# Designing a minibinder against 1,4-dihydroxy-2-naphthoyl-CoA hydrolase

The target is a bacterial 1,4-dihydroxy-2-naphthoyl-CoA hydrolase from Pseudomonadota.

Target sequence: MQKRYFETSIEVRYRDTDSLGHVAAPVYYEYMLQVYLAFMHDLLDIPSDEKIPQIMGKTSCVYVAPVRYGDIVLVRSSVTRFGAKSLDVEYLMDSEGMDKRIATGSSSHVMFDYAANAPIQLSEDFKESVMRFQGSL

The binder is a helical protein of 93 residues.

Starting sequence: GLEDFVEEIERLREKFRKALKKVKRGEPGSDLRLANVRGKIQNAFRNSYRAFKKAGLEEEYRRYRRRFLDADDEEIPEFLEELIERVRELIRR

In silico complex, binder last:
Amino acid sequence: MQKRYFETSIEVRYRDTDSLGHVAAPVYYEYMLQVYLAFMHDLLDIPSDEKIPQIMGKTSCVYVAPVRYGDIVLVRSSVTRFGAKSLDVEYLMDSEGMDKRIATGSSSHVMFDYAANAPIQLSEDFKESVMRFQGSL
Amino acid sequence: GLEDFVEEIERLREKFRKALKKVKRGEPGSDLRLANVRGKIQNAFRNSYRAFKKAGLEEEYRRYRRRFLDADDEEIPEFLEELIERVRELIRR
């Protein structure tokens, strides 16, 4: 089975752009957060208004090409690594109009029990859900 | 509301069907355009969660969303047609 990605389509709003007419660097992190939340809610099968039992520890973004108001960006996401208590997520961002990769990102998350205020083990059920969805890391 | 969800899914079903034909013809850039339509359908599900919950249809929402995620591209137009019909029936209750 080929690797499957979780797909989110984002239309760049005027408010996303800076004085140069391009999406401002911080906004890419907002796109990644939106995608991450959608993806994890689906994988964990929890309501979108409930907390994800994970804490984001790190995010990064490599900026390849500028994107403008009205552009449509596909964000493809997948889990790329399982740790004992953590996971890494990848974001591949492509512009529909340019038919081109415009950015890539990554994030790392620690599994967390809010009631216990402590990290927890990454469950086998969760890993199975990821592999069932995407086929491979 | 749920009527807004149905209207959006109707529009996206047509877009998906047309985009899928272009992929089957091998048109340049068509794979990315089809993937964007899949992404918009996923957005529609996420944006409609509260409407389904308010209507007491949270379990139905989860089942339909799961079916969408599991569907092959060729299955999606028929699934969306079924989804439209079923949600309209649930609205009338």

The site spans target strands carrying F6, E7, S9 and L74, the nearby acids E96 and D99, a helix and loop running from Q34 to D49, and another helix bearing R132 and F133. All structures and binding effects described here are computed predictions, not measurements.

Each mutant is compared with the parent sequence, meaning the best design so far. Mutations always refer to the binder.

## 1. L32F+A35V+R65L

In binder helix 2, L32 rests against target L74, D94 and E96, and A35 against L74. In helix 3, R65 forms salt bridges with target D42 and D45. Imagine a mutant carrying L32F+A35V+R65L: how would its predicted affinity compare?

Result: It is far lower, and the complex cannot be modelled reliably. Crowding near L74 or the loss of R65's charge could be responsible, but the three mutations cannot be separated.

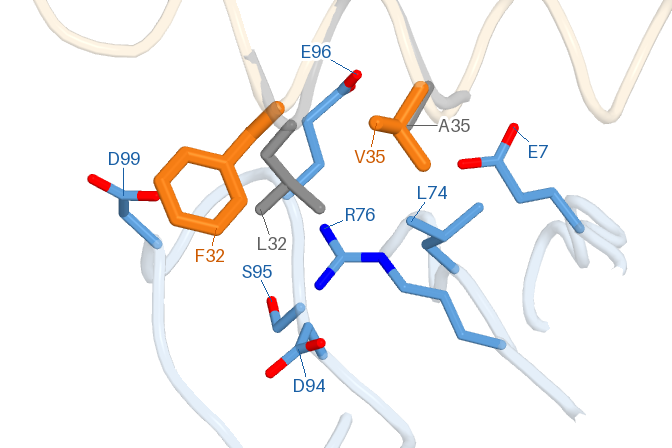
L32F and A35V near target L74, D94 and E96, with the mutant laid onto the parent's pose, old side chains in gray, new ones in orange and target residues in blue. Dashes in these pictures mark polar contacts in a single prediction; the discussion ignores those that don't recur across predictions.

## 2. R65K

Binder R65 lies against target D42 and pairs with both D42 and D45. Is it true that R65K leaves predicted binding unaffected?

Result: No, predicted binding rises, and R65K enters the parent sequence. Lysine keeps only the D42 salt bridge, and binder N36 loses its hydrogen bond to target E96. A positive charge remains beside the acids, but the contacts do not explain the gain.

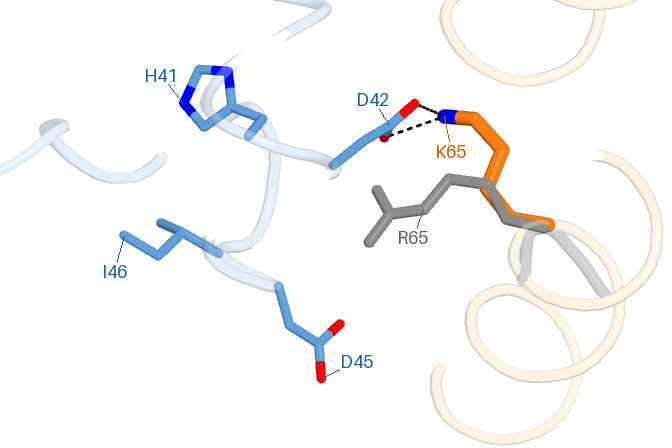
R65K beside target D42 and D45.

## 3. D70F

D70, in binder helix 3, only grazes target R4. What would you expect D70F to do to binding strength?

Result: It is predicted to strengthen binding, and is carried forward. F70 settles against target R132 and F133, while several helix 2 contacts shift. The ring probably buries nonpolar surface on F133 and along the arginine side chain, which aspartate could not do.

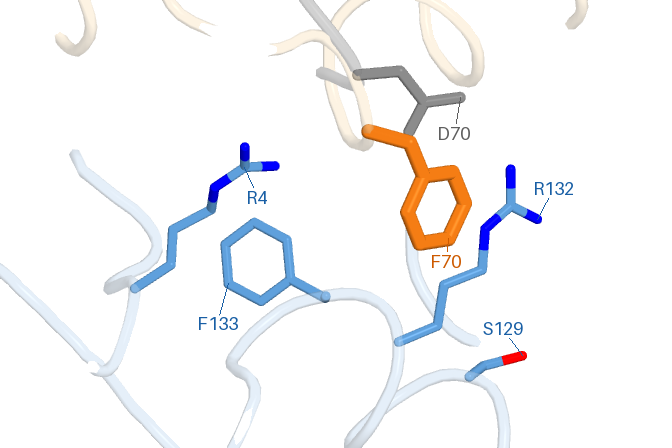
D70F with target R4, R132 and F133.

## 4. K40R

K40, in binder helix 2, now just brushes target S9. Could K40R boost predicted affinity?

Result: No, it stays about level, so K40 remains. Arginine reaches target E96 to form a salt bridge, while binder Q42 loses its hydrogen bond to target D42. The new pair may barely repay the cost of shedding water.

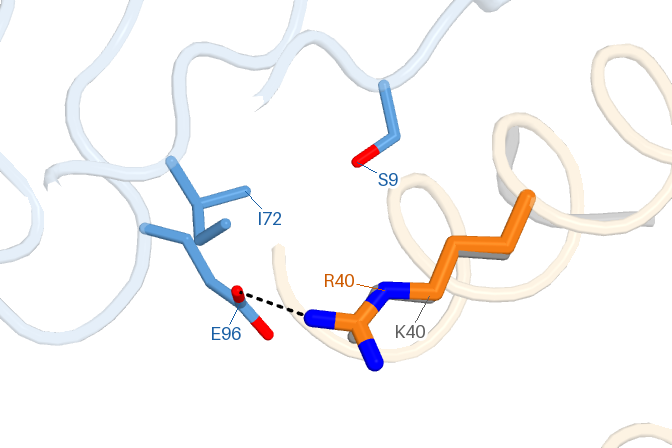
K40R near target S9 and E96.

## 5. Y49W

Y49, in binder helix 2, lies against target S48 and D49 and hydrogen-bonds to D49. Does Y49W disrupt the modelled association?

Result: No, it is essentially unaffected, and Y49 stays. Tryptophan covers target P47 as well as S48 and D49, but gives up the hydrogen bond. The two effects may cancel.

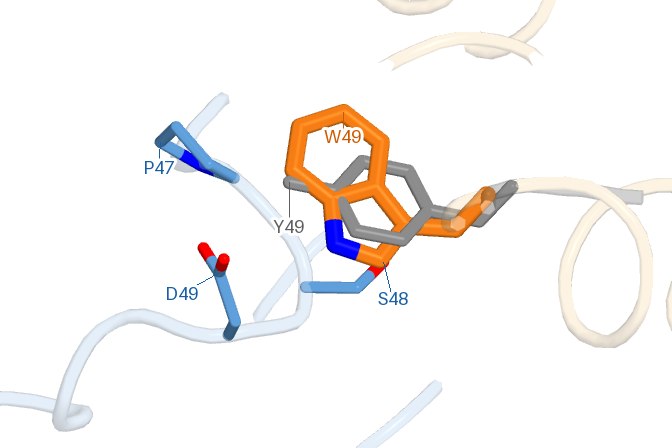
Y49W against target P47, S48 and D49.

## 6. R38Y

R38, in binder helix 2, lies along target E7 and forms a salt bridge with it. How would an R38Y mutant compare in predicted affinity?

Result: It falls far below the parent sequence. Tyrosine makes only glancing contact with target R4 and E7, and binder R33 loses a salt bridge to target D99. A neutral ring apparently cannot replace the close fit and opposite charge that arginine offers E7.

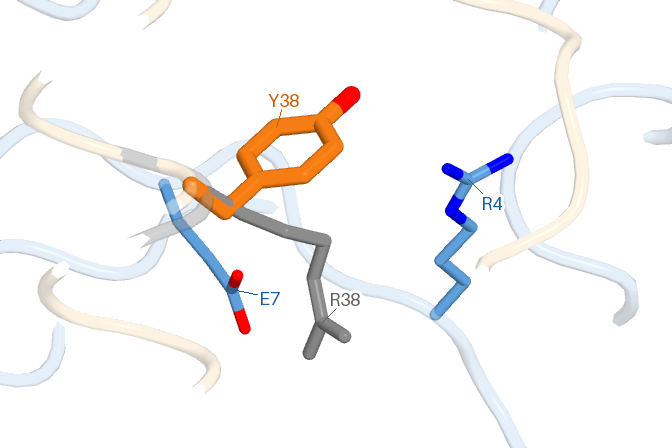
R38Y near target R4 and E7.

## 7. D72S

D72 sits in the binder loop after helix 3, with no lasting target contact. Would D72S leave predicted binding unchanged?

Result: Yes, essentially, and the parent sequence stands. Serine makes no lasting contact either, so the target probably senses little difference.

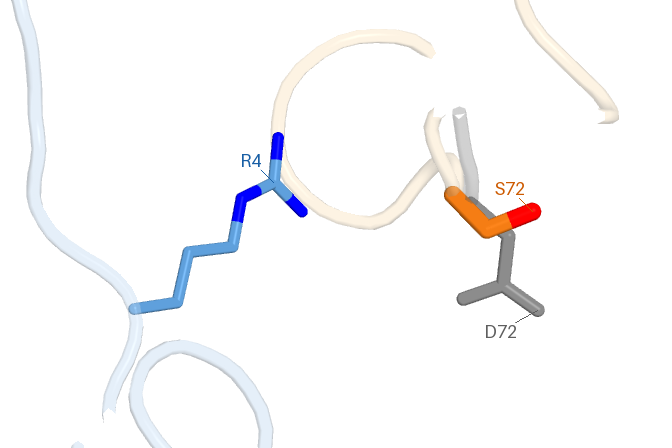
D72S with target R4.

## 8. G39N

G39, in binder helix 2, lightly touches the target strand at E7, T8 and S9. What, if anything, should G39N do to binding?

Result: It is predicted to weaken binding greatly. Asparagine presses on T8 and S9, while binder R38 stops lying along E7 and approaches the like-charged target R4. The R33 salt bridge to target D99 also goes. A side chain here probably keeps the helix from seating closely.

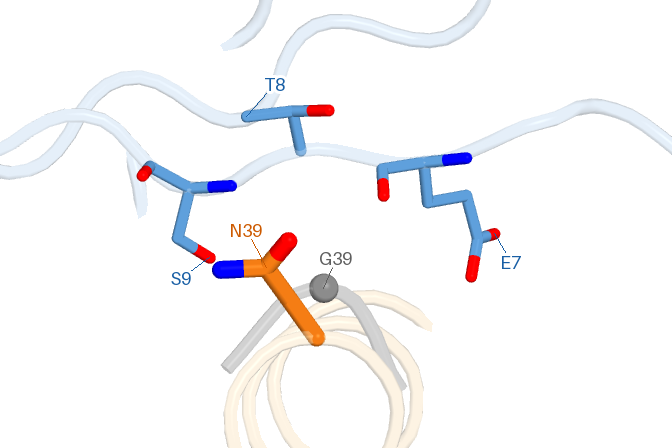
G39N facing target E7, T8 and S9.

## 9. R62V

R62, in binder helix 3, forms a salt bridge with target D45 and a hydrogen bond to its backbone. Could R62V raise predicted affinity?

Result: No, it drops, and R62 stays. Valine scarcely reaches D45, and binder A71 loses its backbone hydrogen bond to target R4. A short, nonpolar side chain seems a poor partner for this acidic loop.

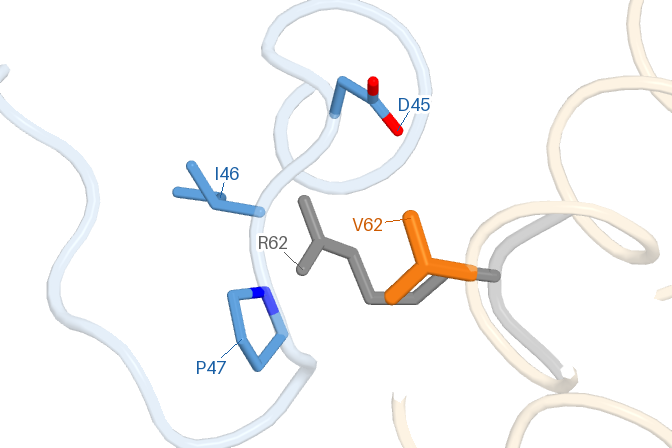
R62V near target D45, I46 and P47.

## 10. A35L+N36S+E58S

Binder A35 skims target E7, L74 and R76, and N36 hydrogen-bonds to target S9 and E96. In helix 3, E58 lies near the like-charged target D49. Does A35L+N36S+E58S disrupt the modelled association?

Result: Yes, severely, so none is kept. L35 meets R76, S36 retains both hydrogen-bond partners, and S58 makes no lasting contact. Binder R38 moves close to target R4, as it does with G39N. Leucine's bulk may displace the helix, though no mutant tests it alone.

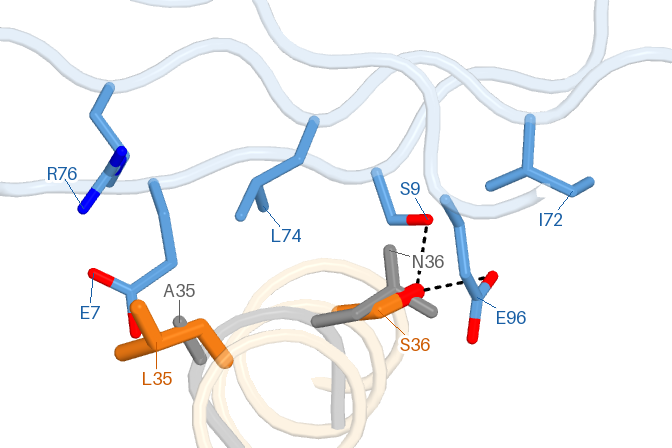
N36S and A35L near target S9, L74, R76 and E96.

## 11. E58K

Binder E58 places a negative charge near target D49. Picture a mutant differing only by E58K: where would its predicted affinity lie?

Result: It is comparable to that of the parent sequence, which keeps E58. Lysine removes the like-charge pairing but finds no steady partner, suggesting that the repulsion costs little.

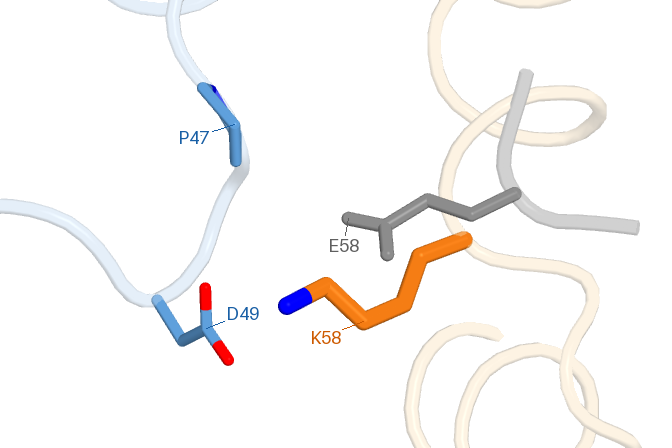
E58K near target P47 and D49.

## 12. Y61R

Y61, in binder helix 3, makes slight contact with target S48. Is it true that Y61R makes no difference to predicted binding?

Result: Yes, roughly, and Y61 stays. Arginine hydrogen-bonds to S48, while contacts elsewhere are both gained and lost. One more polar contact at this edge seems worth little.

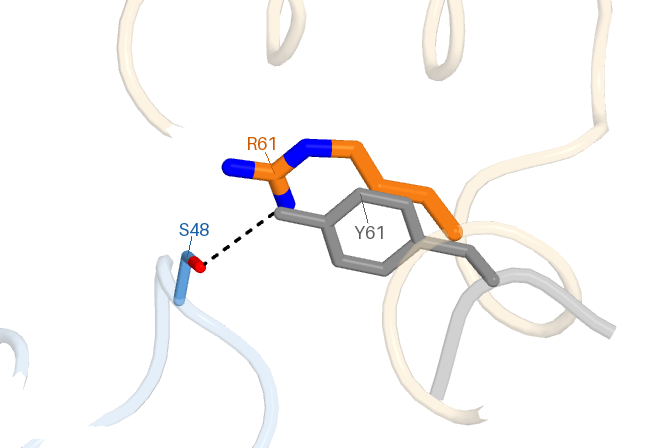
Y61R beside target S48.

## 13. G29E+N36R+E81K

Binder G29, in a loop, and E81, in helix 4, have no lasting target contacts. N36 rests on target E96 and hydrogen-bonds to it and to S9. What would you expect from G29E+N36R+E81K?

Result: Predicted binding strengthens, and all three enter the parent sequence. R36 still rests on E96, makes a backbone hydrogen bond with S9 and pairs with target D99, which binder R33 releases. Binder G39 gains a backbone-to-backbone hydrogen bond with S9, and K40 a salt bridge with E96.

E29 sits near the like-charged D99, and K81 stays clear of the target. Arginine among the acids is a plausible source of the gain, but its share is not isolated.

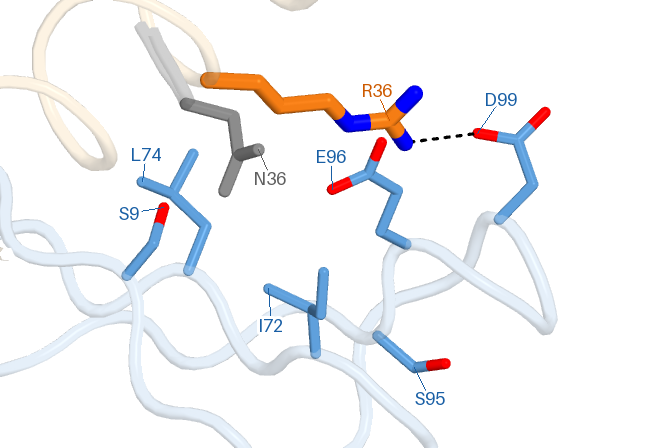
N36R among target S9, E96 and D99.

## 14. F70D

Binder F70 lies against target R132 and F133. Could F70D improve predicted affinity in this new background?

Result: No, it falls sharply, and no reliable bound arrangement emerges. Together with D70F, this reversal suggests that the ring is an important anchor, so F70 stays.

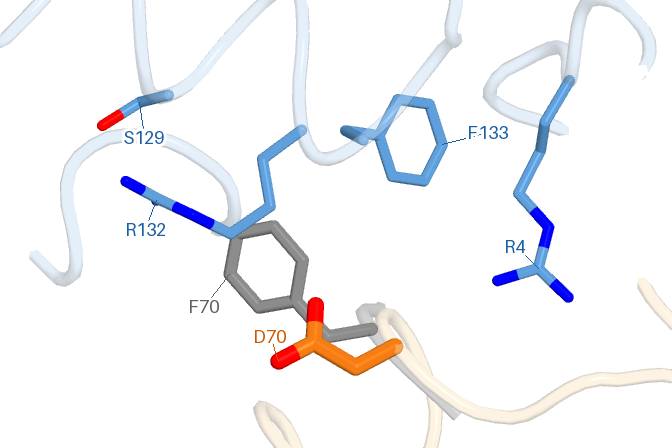
F70D near target R132 and F133.

## 15. L32H

Binder L32 now only brushes target L74, R76 and D99. Does L32H disrupt the modelled association?

Result: Yes, strongly, and L32 stays. Histidine lies against target D94, and binder R62 loses contact with target I46. A polar ring may fit poorly near L74, although the contacts do not account for so large a loss.

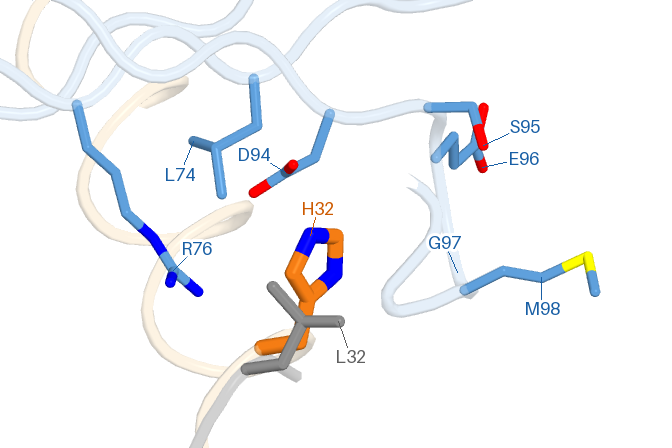
L32H near target L74, R76 and D94.

## 16. D73R

D73, in binder helix 4, has no steady contact with the target. How would the predicted affinity of a D73R mutant compare?

Result: It is lower, so D73 stays. R73 makes no steady contact either, but binder R38 ends up near target R4. The cause is unclear; added positive charge may be unwelcome around R4, or the aspartate may stabilize the start of its helix.

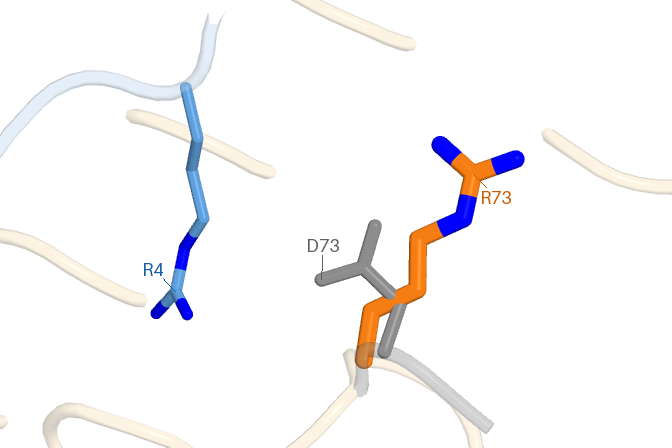
D73R with target R4.

## 17. R46L+K53M+D72E

In binder helix 2, R46 rests on and hydrogen-bonds to target Q34, while K53 grazes target D49. D72 has no steady partner. Would R46L+K53M+D72E leave predicted binding unaffected?

Result: Yes, essentially, and the parent sequence stands. L46 meets target A38 instead, M53 and E72 make no lasting contacts, and binder Q42 gains packing against target E7 and T8. The Q34 hydrogen bond looks dispensable, though opposing effects could be hidden.

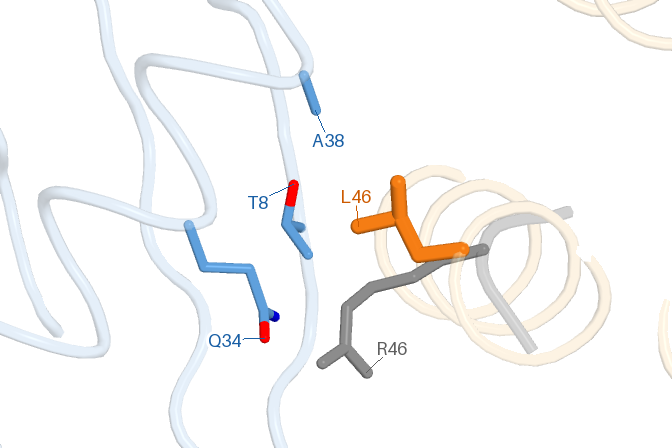
R46L near target Q34 and A38.

## 18. G39A

Binder G39 now shares a backbone-to-backbone hydrogen bond with target S9. What do you expect G39A to do to binding?

Result: It is predicted to weaken binding, and G39 stays. Alanine contacts target E7, T8 and S9, but the backbone hydrogen bonds to S9 from positions 36 and 39 disappear. Even a methyl group seems to hold the helix off the strand.

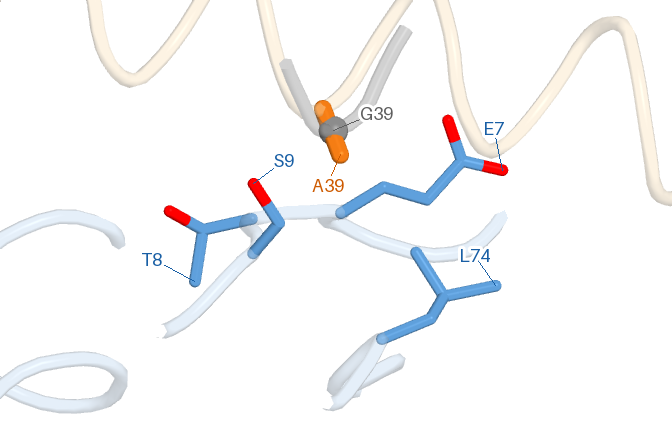
G39A facing target E7, T8 and S9.

## What this target wants from a binder

The best design is mutant 13, which carries G29E+N36R+R65K+D70F+E81K. Its interface is modelled with confidence, and it is predicted to bind far better than the starting design.

Final sequence: GLEDFVEEIERLREKFRKALKKVKRGEPESDLRLARVRGKIQNAFRNSYRAFKKAGLEEEYRRYKRRFLFADDEEIPEFLKELIERVRELIRR

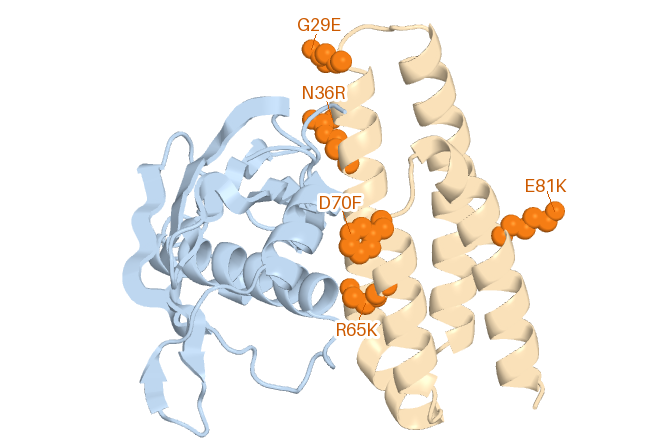
The whole final complex, with the target in pale blue, the binder in pale orange and side chains that differ from the start as orange spheres.

The predictions favor a nonpolar anchor at the end of binder helix 3, where F70 meets target R132 and F133 and the neighboring L69 contacts target F6, L43 and F133. Along helix 2, they favor glycine at 39, which leaves room for the backbone to approach target S9, and leucine over histidine at 32.

They also favor positive side chains facing the target's acids: binder R38 at E7, R62 at D45 and K65 at D42, where lysine outperforms arginine. R36 at D99 fits this pattern, though it arrives with two other mutations.

The changes to avoid are a side chain at binder position 39, aspartate at 70, arginine at 73, and loss of the arginines at 38 or 62. Added bulk at 35 is suspect, but is tested only in combinations. The substitutions tried at 40, 49, 58, 61 and 72 barely move predicted binding, even when they add a contact.